Scientist: The target is GX863_00470, a UPF0342 protein from Bacillota, and the binder is a 71-residue minibinder.

Target sequence: MATYDKAYELARELKESEEYKEYQKAKQAIQANEAAMSILRDFREKQIRLEMDLLSGKEPDEKAKEEMQKLTDLVNMHGEVKRFMDAERRILIVMSDIQRILTGALNLLDYNR

Starting binder: ESLLEKSKEARSIADSVFEEVEELKEEVEEEGEETEDVDKKRSEIILKSDLAAGMLKYVIKWNLATVAEEL

Predicted starting complex, target first:
Amino acid sequence: MATYDKAYELARELKESEEYKEYQKAKQAIQANEAAMSILRDFREKQIRLEMDLLSGKEPDEKAKEEMQKLTDLVNMHGEVKRFMDAERRILIVMSDIQRILTGALNLLDYNR
Amino acid sequence: ESLLEKSKEARSIADSVFEEVEELKEEVEEEGEETEDVDKKRSEIILKSDLAAGMLKYVIKWNLATVAEEL
């Protein structure tokens, strides 16, 4: 089916993209460093709470924002953690854009479109 | 609240945060000097970029779940 041929071509392009190559390298580097993984895990825990507050319509208080900013600064001083977070962000944006193209074109997510 | 509505909200938050990031980037370029204020804005750009990307994770998850429920 020609649709599947195009899907495989897309997967190949993604696998060869700079975003995916950097993500794989950064993932390997951080997974080999338990101290970096511990920092990443702690950061993720706080990030998820901030995300949940925003999704629930809550305005994060100023203390929570400052705490998260300080943790972000700390993460950015740890090269392997920063590298992985930057790489993950980039590939996530790519994947989100692709999903939006597919679902938007087909109106799978909007009964009023 | 349905999964579709959650996905739309997460997307709205992501778009709003990315817009804030662009405004901060413009402010950093306009100042042209390395100051404590510029350093704080650069750190805020990183924090908000990661937050917006985190929202996209929920968009992806809940869009797939919505499609699965419709089937």

Where do they meet?

Colleague: The binder's two helices lie against a mostly helical site, with hydrophobic target residues such as L54, L55 and L92 among charged ones such as E51 and R89. The site extends to a target loop, L108 to Y111. Every structure and binding outcome here is a computational prediction, not a measurement. Each design is compared with the baseline, the best so far, initially the starting binder.

Scientist: What happens with F18Y and N63H in the binder?

Colleague: F18 rests against target I93, while N63 hydrogen-bonds to target Q99 and contacts L109. The pair is predicted to weaken binding. No reliable bound arrangement emerges, so either the added hydroxyl or the bulkier histidine could be responsible.

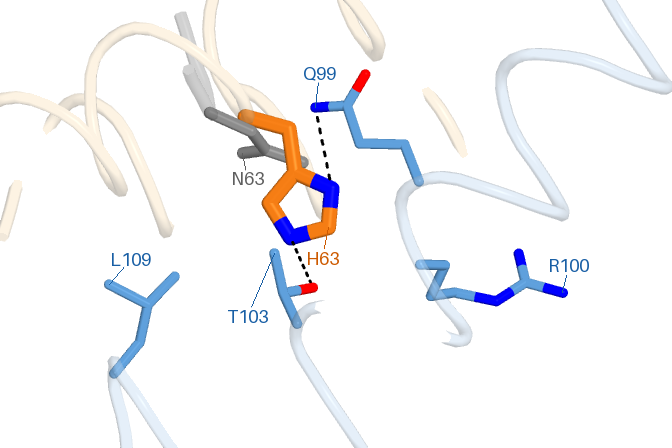
N63H near target Q99 and L109, with the old side chain gray, the new one orange and target residues blue. These views use one predicted model apiece and draw its polar contacts as dashes; the description keeps to bonds found in a majority of the models.

Scientist: And A10I, in the first helix?

Colleague: A10 only grazes target L55. With isoleucine, the modelled interface deteriorates. The binder's placement becomes uncertain, though a larger, branched side chain may simply lack room here.

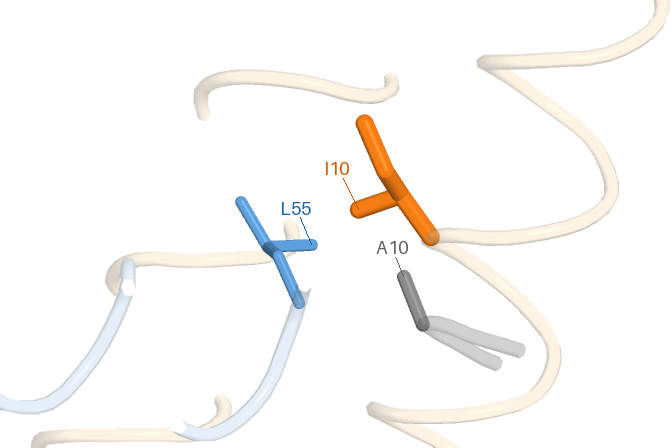
A10I beside target L55.

Scientist: What about W62Y, in the second helix?

Colleague: W62 also lies against target L55. Tyrosine is expected to reduce affinity. Its contacts cannot be assigned, but the smaller ring may cover that leucine less fully.

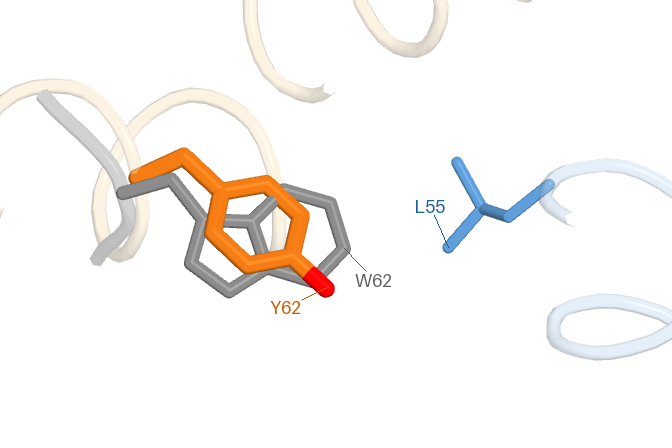
W62Y with target L55.

Scientist: How do S43Y and L51Y fare together?

Colleague: S43 hydrogen-bonds to target D73 and, through its backbone, to Q69; L51 meets target L50 and L54. This design is predicted to diminish binding and has no dependable docking position. Either new ring might crowd the interface.

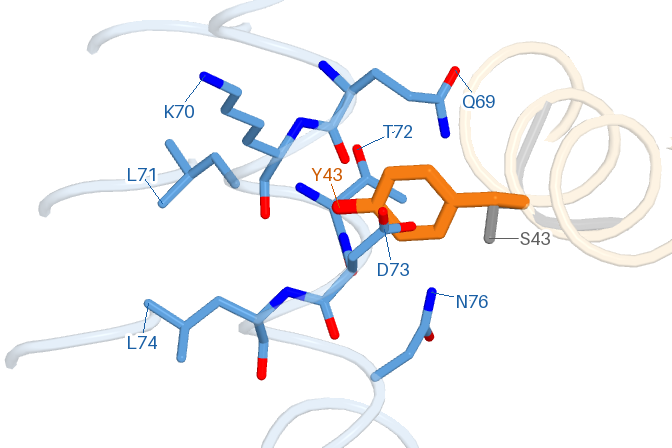
S43Y laid onto the earlier design's pose, near target Q69, T72 and D73.

Scientist: What does A53W do?

Colleague: A53 sits against target R89, midway along the binder's second helix. The modelled interface deteriorates, leaving the complex poorly defined. Alanine's methyl group probably allows a close approach that tryptophan obstructs.

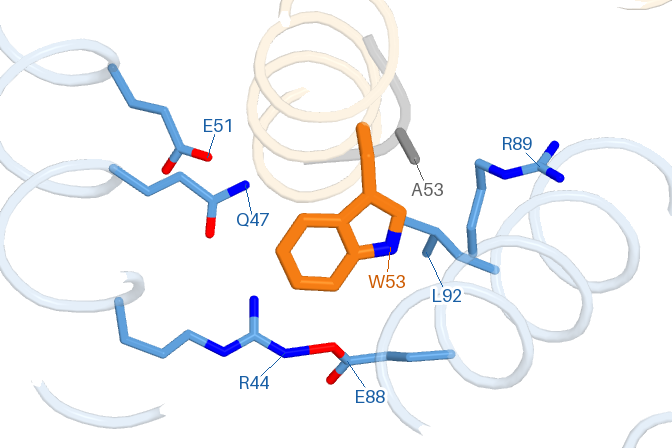
A53W among target R44, Q47, R89 and L92.

Scientist: Suppose L4V is combined with I60Y?

Colleague: L4 touches L109 in the target loop. I60 nestles against target M95, S96 and Q99, and its backbone hydrogen-bonds to Q99. The combination is expected to reduce affinity. Without a trustworthy structure, lost reach at position 4 cannot be separated from excess bulk at 60.

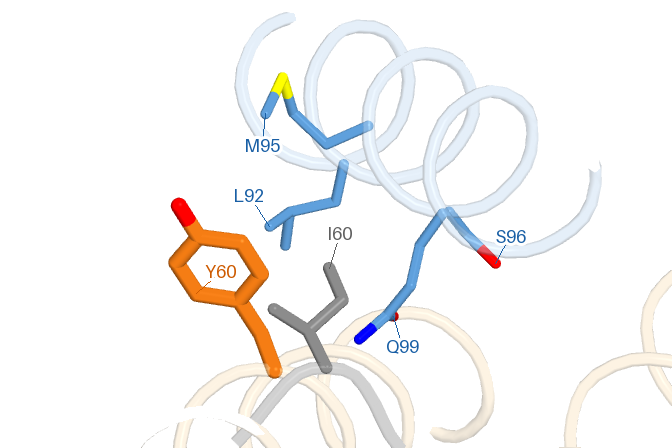
I60Y near target M95, S96 and Q99.

Scientist: And I60V alone?

Colleague: This trims one carbon from the isoleucine facing target M95, S96 and Q99. It is predicted to weaken binding. Where valine would sit is unclear, but it may be too short to fill that space.

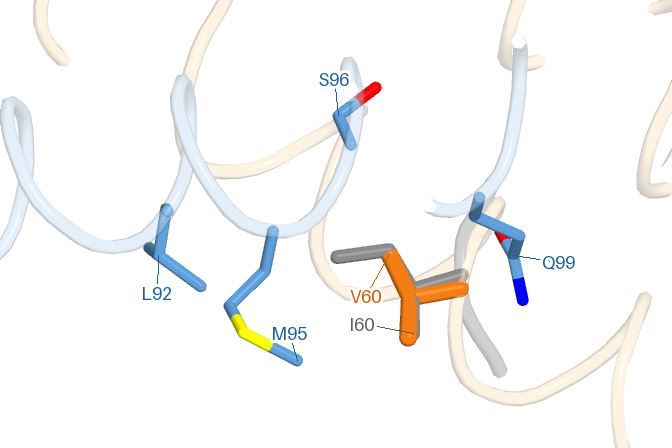
I60V beside target L92, M95, S96 and Q99.

Scientist: What comes of Y58F?

Colleague: Y58 lies across target E51, M52 and L55 and hydrogen-bonds to E51. Phenylalanine is predicted to diminish binding, with no convincing bound position. Since only the hydroxyl is removed, its bond to the glutamate probably matters.

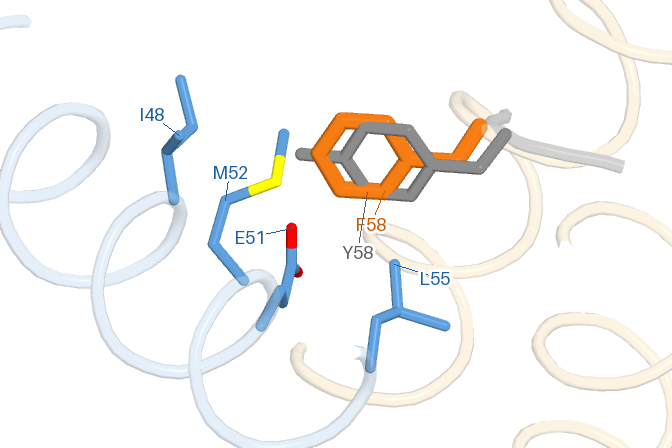
Y58F near target E51, M52 and L55.

Scientist: How about E44R with A53I?

Colleague: E44 brushes target Q69, and A53 adjoins target R89. Here the modelled interface deteriorates, and its geometry is unreliable. Crowding at 53 would agree with the tryptophan result, although the charge reversal at 44 could also contribute.

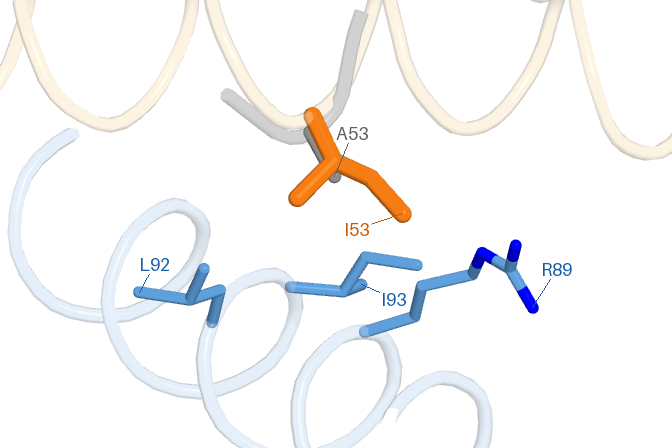
A53I with target R89, L92 and I93.

Scientist: What is the effect of K57V?

Colleague: K57 leans on target L92. The change is expected to reduce affinity, and the new contacts are unresolved. Lysine offers a long hydrocarbon stem and a positive tip, so valine may lack the reach, the charge or both.

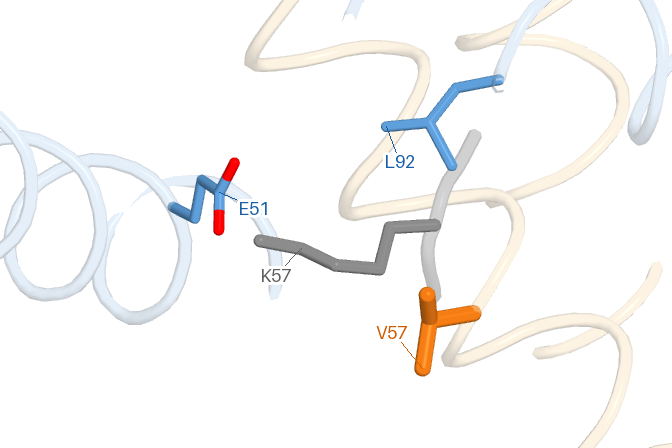
K57V near target E51 and L92.

Scientist: And I13V, back in the first helix?

Colleague: I13 contacts target L54 and L55. Shortening it is predicted to weaken binding. The binder has no well-defined placement, but poorer coverage of those leucines is a plausible cause.

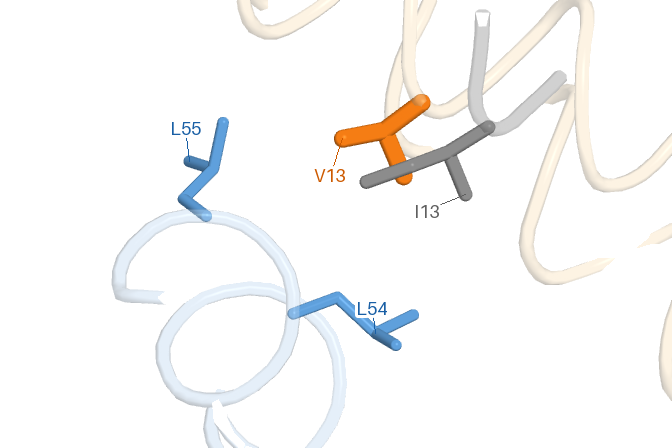
I13V beside target L54 and L55.

Scientist: What happens when S43K accompanies I60N?

Colleague: S43 bonds to target Q69 and D73, while I60 fits against target M95, S96 and Q99. The modelled interface deteriorates and yields no dependable contacts. Losing hydrophobic packing at 60 could explain this, but the lysine's share is unknown.

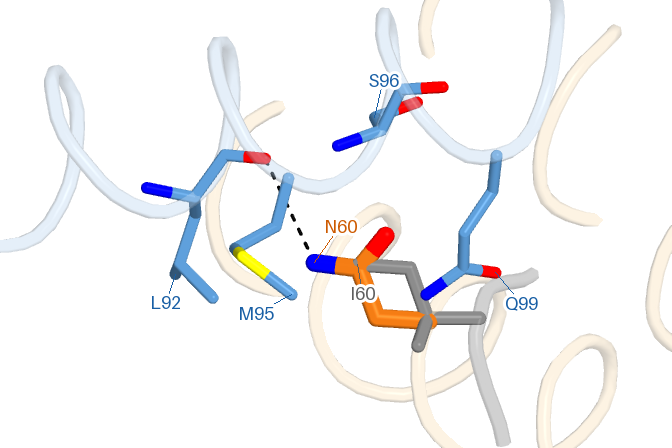
I60N among target L92, M95, S96 and Q99.

Scientist: Where does Y58S come out?

Colleague: Y58 supplies the ring over target M52 and L55 and the bond to E51. Serine is predicted to diminish binding, leaving the docking uncertain. It keeps a hydroxyl, but taken with Y58F, this suggests the hydroxyl needs the ring to carry it to E51.

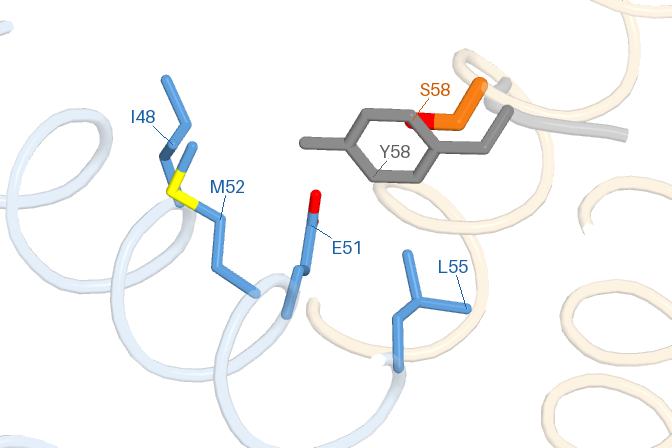
Y58S with target I48, E51, M52 and L55.

Scientist: What about E44N and N63V?

Colleague: E44 skims target Q69; N63 bonds to target Q99 and touches L109. Predicted binding is essentially unchanged, so the baseline stays. N44 still skims Q69, and V63 gives up the hydrogen bond but contacts target Q99, L109 and Y111. Elsewhere, binder I46 and E70 lose their packing with target N76 and Y111, respectively. The gains and losses may cancel.

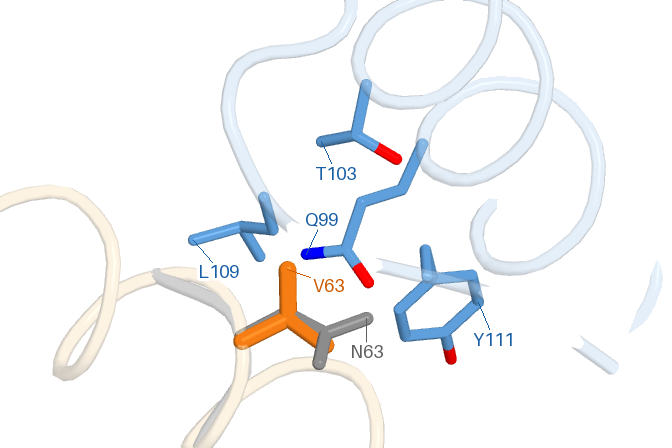
N63V near target Q99, L109 and Y111.

Scientist: And E70N, near the binder's C-terminus?

Colleague: E70 lies against target Y111 and hydrogen-bonds to it. Asparagine is predicted to boost binding greatly, and this design becomes the baseline. N70 still touches Y111 but now bonds to the backbone of target L108. Unlike a charged glutamate, its amide can donate a hydrogen bond, which may help secure the loop.

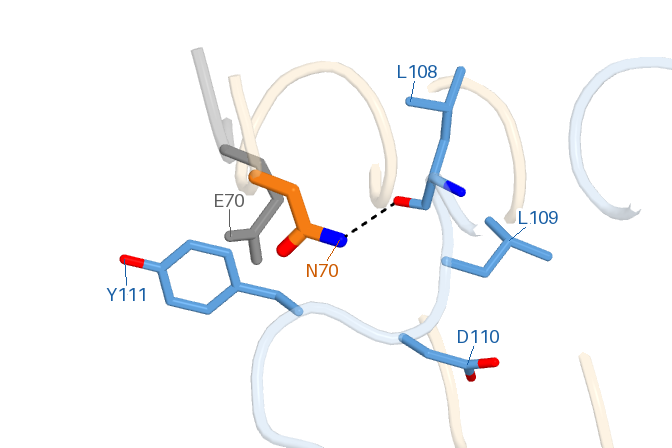
E70N beside target L108, L109, D110 and Y111.

Scientist: With N70 in place, what does S43L do?

Colleague: S43 has its hydrogen bonds to target D73 and Q69. Leucine is expected to reduce affinity, so serine stays. L43 makes only glancing contact with target T72, D73 and N76. Binder I46 loses target N76, binder L47 loses Q69, and binder D50 switches its salt bridge from target R89 to R44. A larger side chain that cannot hydrogen-bond probably unsettles this polar patch.

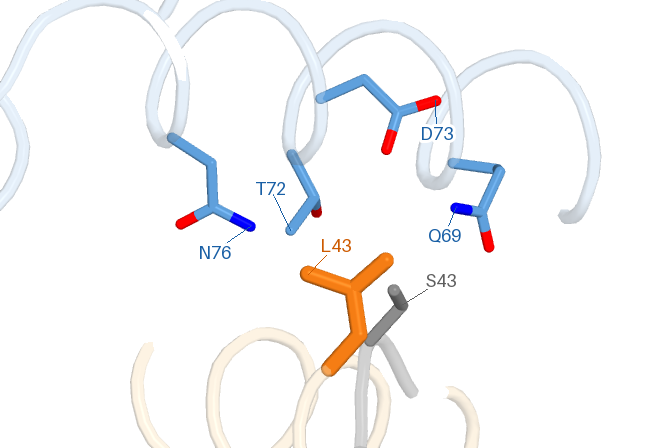
S43L among target Q69, T72, D73 and N76.

Scientist: How do E9R and V17L fare?

Colleague: Neither E9 nor V17, both in the first helix, touches the target consistently. Together the changes are predicted to strengthen binding, and both join the baseline. R9 hydrogen-bonds to the backbone of target L55, while L17 has no lasting target contact. Binder D50 gains contact with target F43, although S43 loses its backbone bond to target Q69 and L51 loses target L54. Arginine's reach may help, or leucine may stabilize the helix; neither can be credited alone.

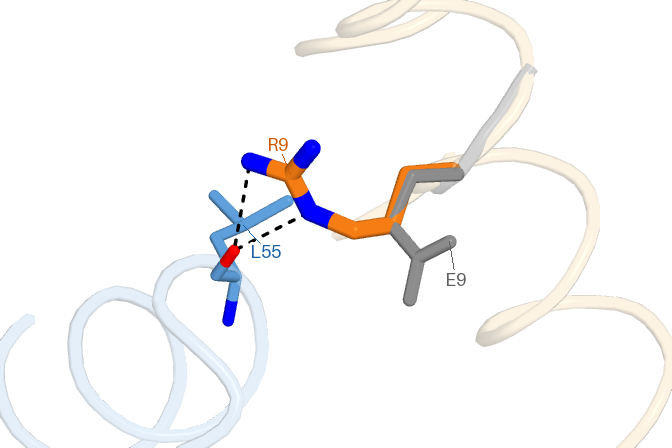
E9R near target L55.

Scientist: What comes of L47W?

Colleague: In this baseline, L47 rests on target M68. Tryptophan is expected to enhance affinity and is carried forward. W47 spans target F43, K65 and M68, suggesting that its broad ring covers more nonpolar surface. Binder L51 gains contact with target E51 and L54, and binder K57 forms a salt bridge with E51. In exchange, binder F18 and I46 lose target I93 and N76, respectively, and S43 loses its bond to target D73.

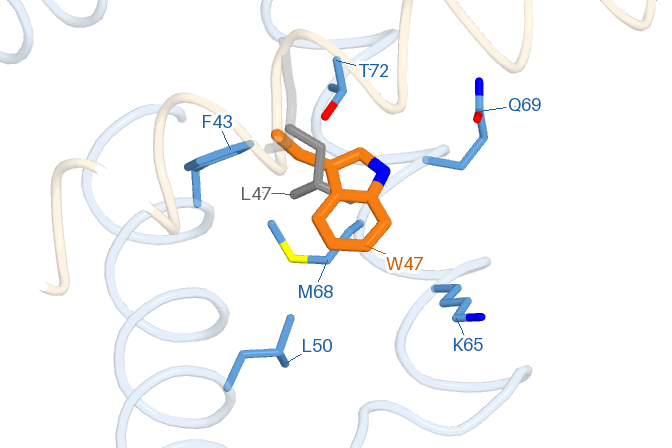
L47W among target F43, K65 and M68.

Scientist: And D50S?

Colleague: D50 forms a salt bridge with target R89, and its backbone bonds to target Q47. The modelled interface holds about level, so the baseline keeps aspartate. S50 retains the backbone bond, adds hydrogen bonds to target R44 and Q47, and touches F43. Binder M55 gains target L54, while binder K57 trades its salt bridge with target E51 for one with E88 and approaches the similarly charged R44. The new hydrogen bonds may offset the lost pairing with R89.

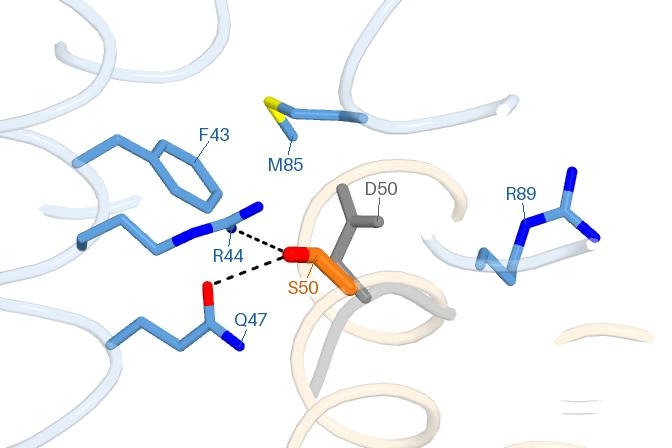
D50S near target F43, R44, Q47 and R89.

Scientist: Which design is best overall?

Colleague: The one carrying E9R, V17L, L47W and E70N. That set is predicted to strengthen binding greatly over the start, with a confidently modelled interface.

Final binder: ESLLEKSKRARSIADSLFEEVEELKEEVEEEGEETEDVDKKRSEIIWKSDLAAGMLKYVIKWNLATVAENL

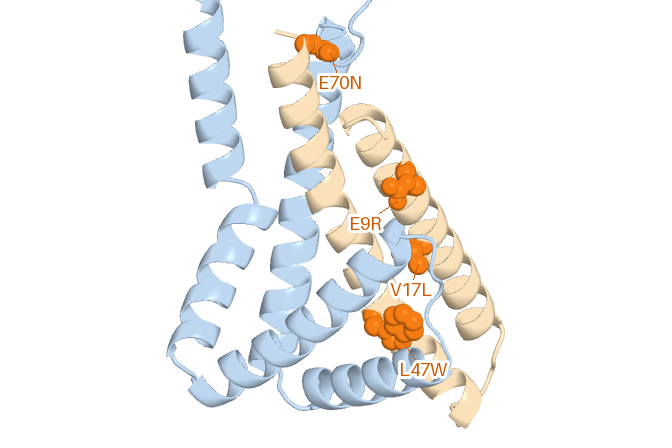
The whole final complex, with the target pale blue, the binder pale orange and side chains that differ from the start as orange spheres.

Scientist: So what does this target want from a binder?

Colleague: The predictions favor hydrophobic coverage with well-placed polar groups. On the binder, that means a broad aromatic at 47 for target F43 and M68, I13 and W62 around target L55, tyrosine at 58 to reach target E51, and isoleucine at 60 against target M95. They also favor asparagine at 70 for the target loop's backbone, small polar serine at 43, long positive lysine at 57, and R9 with L17 as a pair. Position 50 accepts aspartate or serine, and valine at 63 is tolerated alongside N44.

They disfavor bulk at 10 and 53, leucine at 43, smaller side chains at 13, 57, 60 and 62, and removing either the ring or the hydroxyl at 58. Apart from S43L, those warnings come from changes to the starting binder that leave no reliable complex, so their structural explanations remain tentative.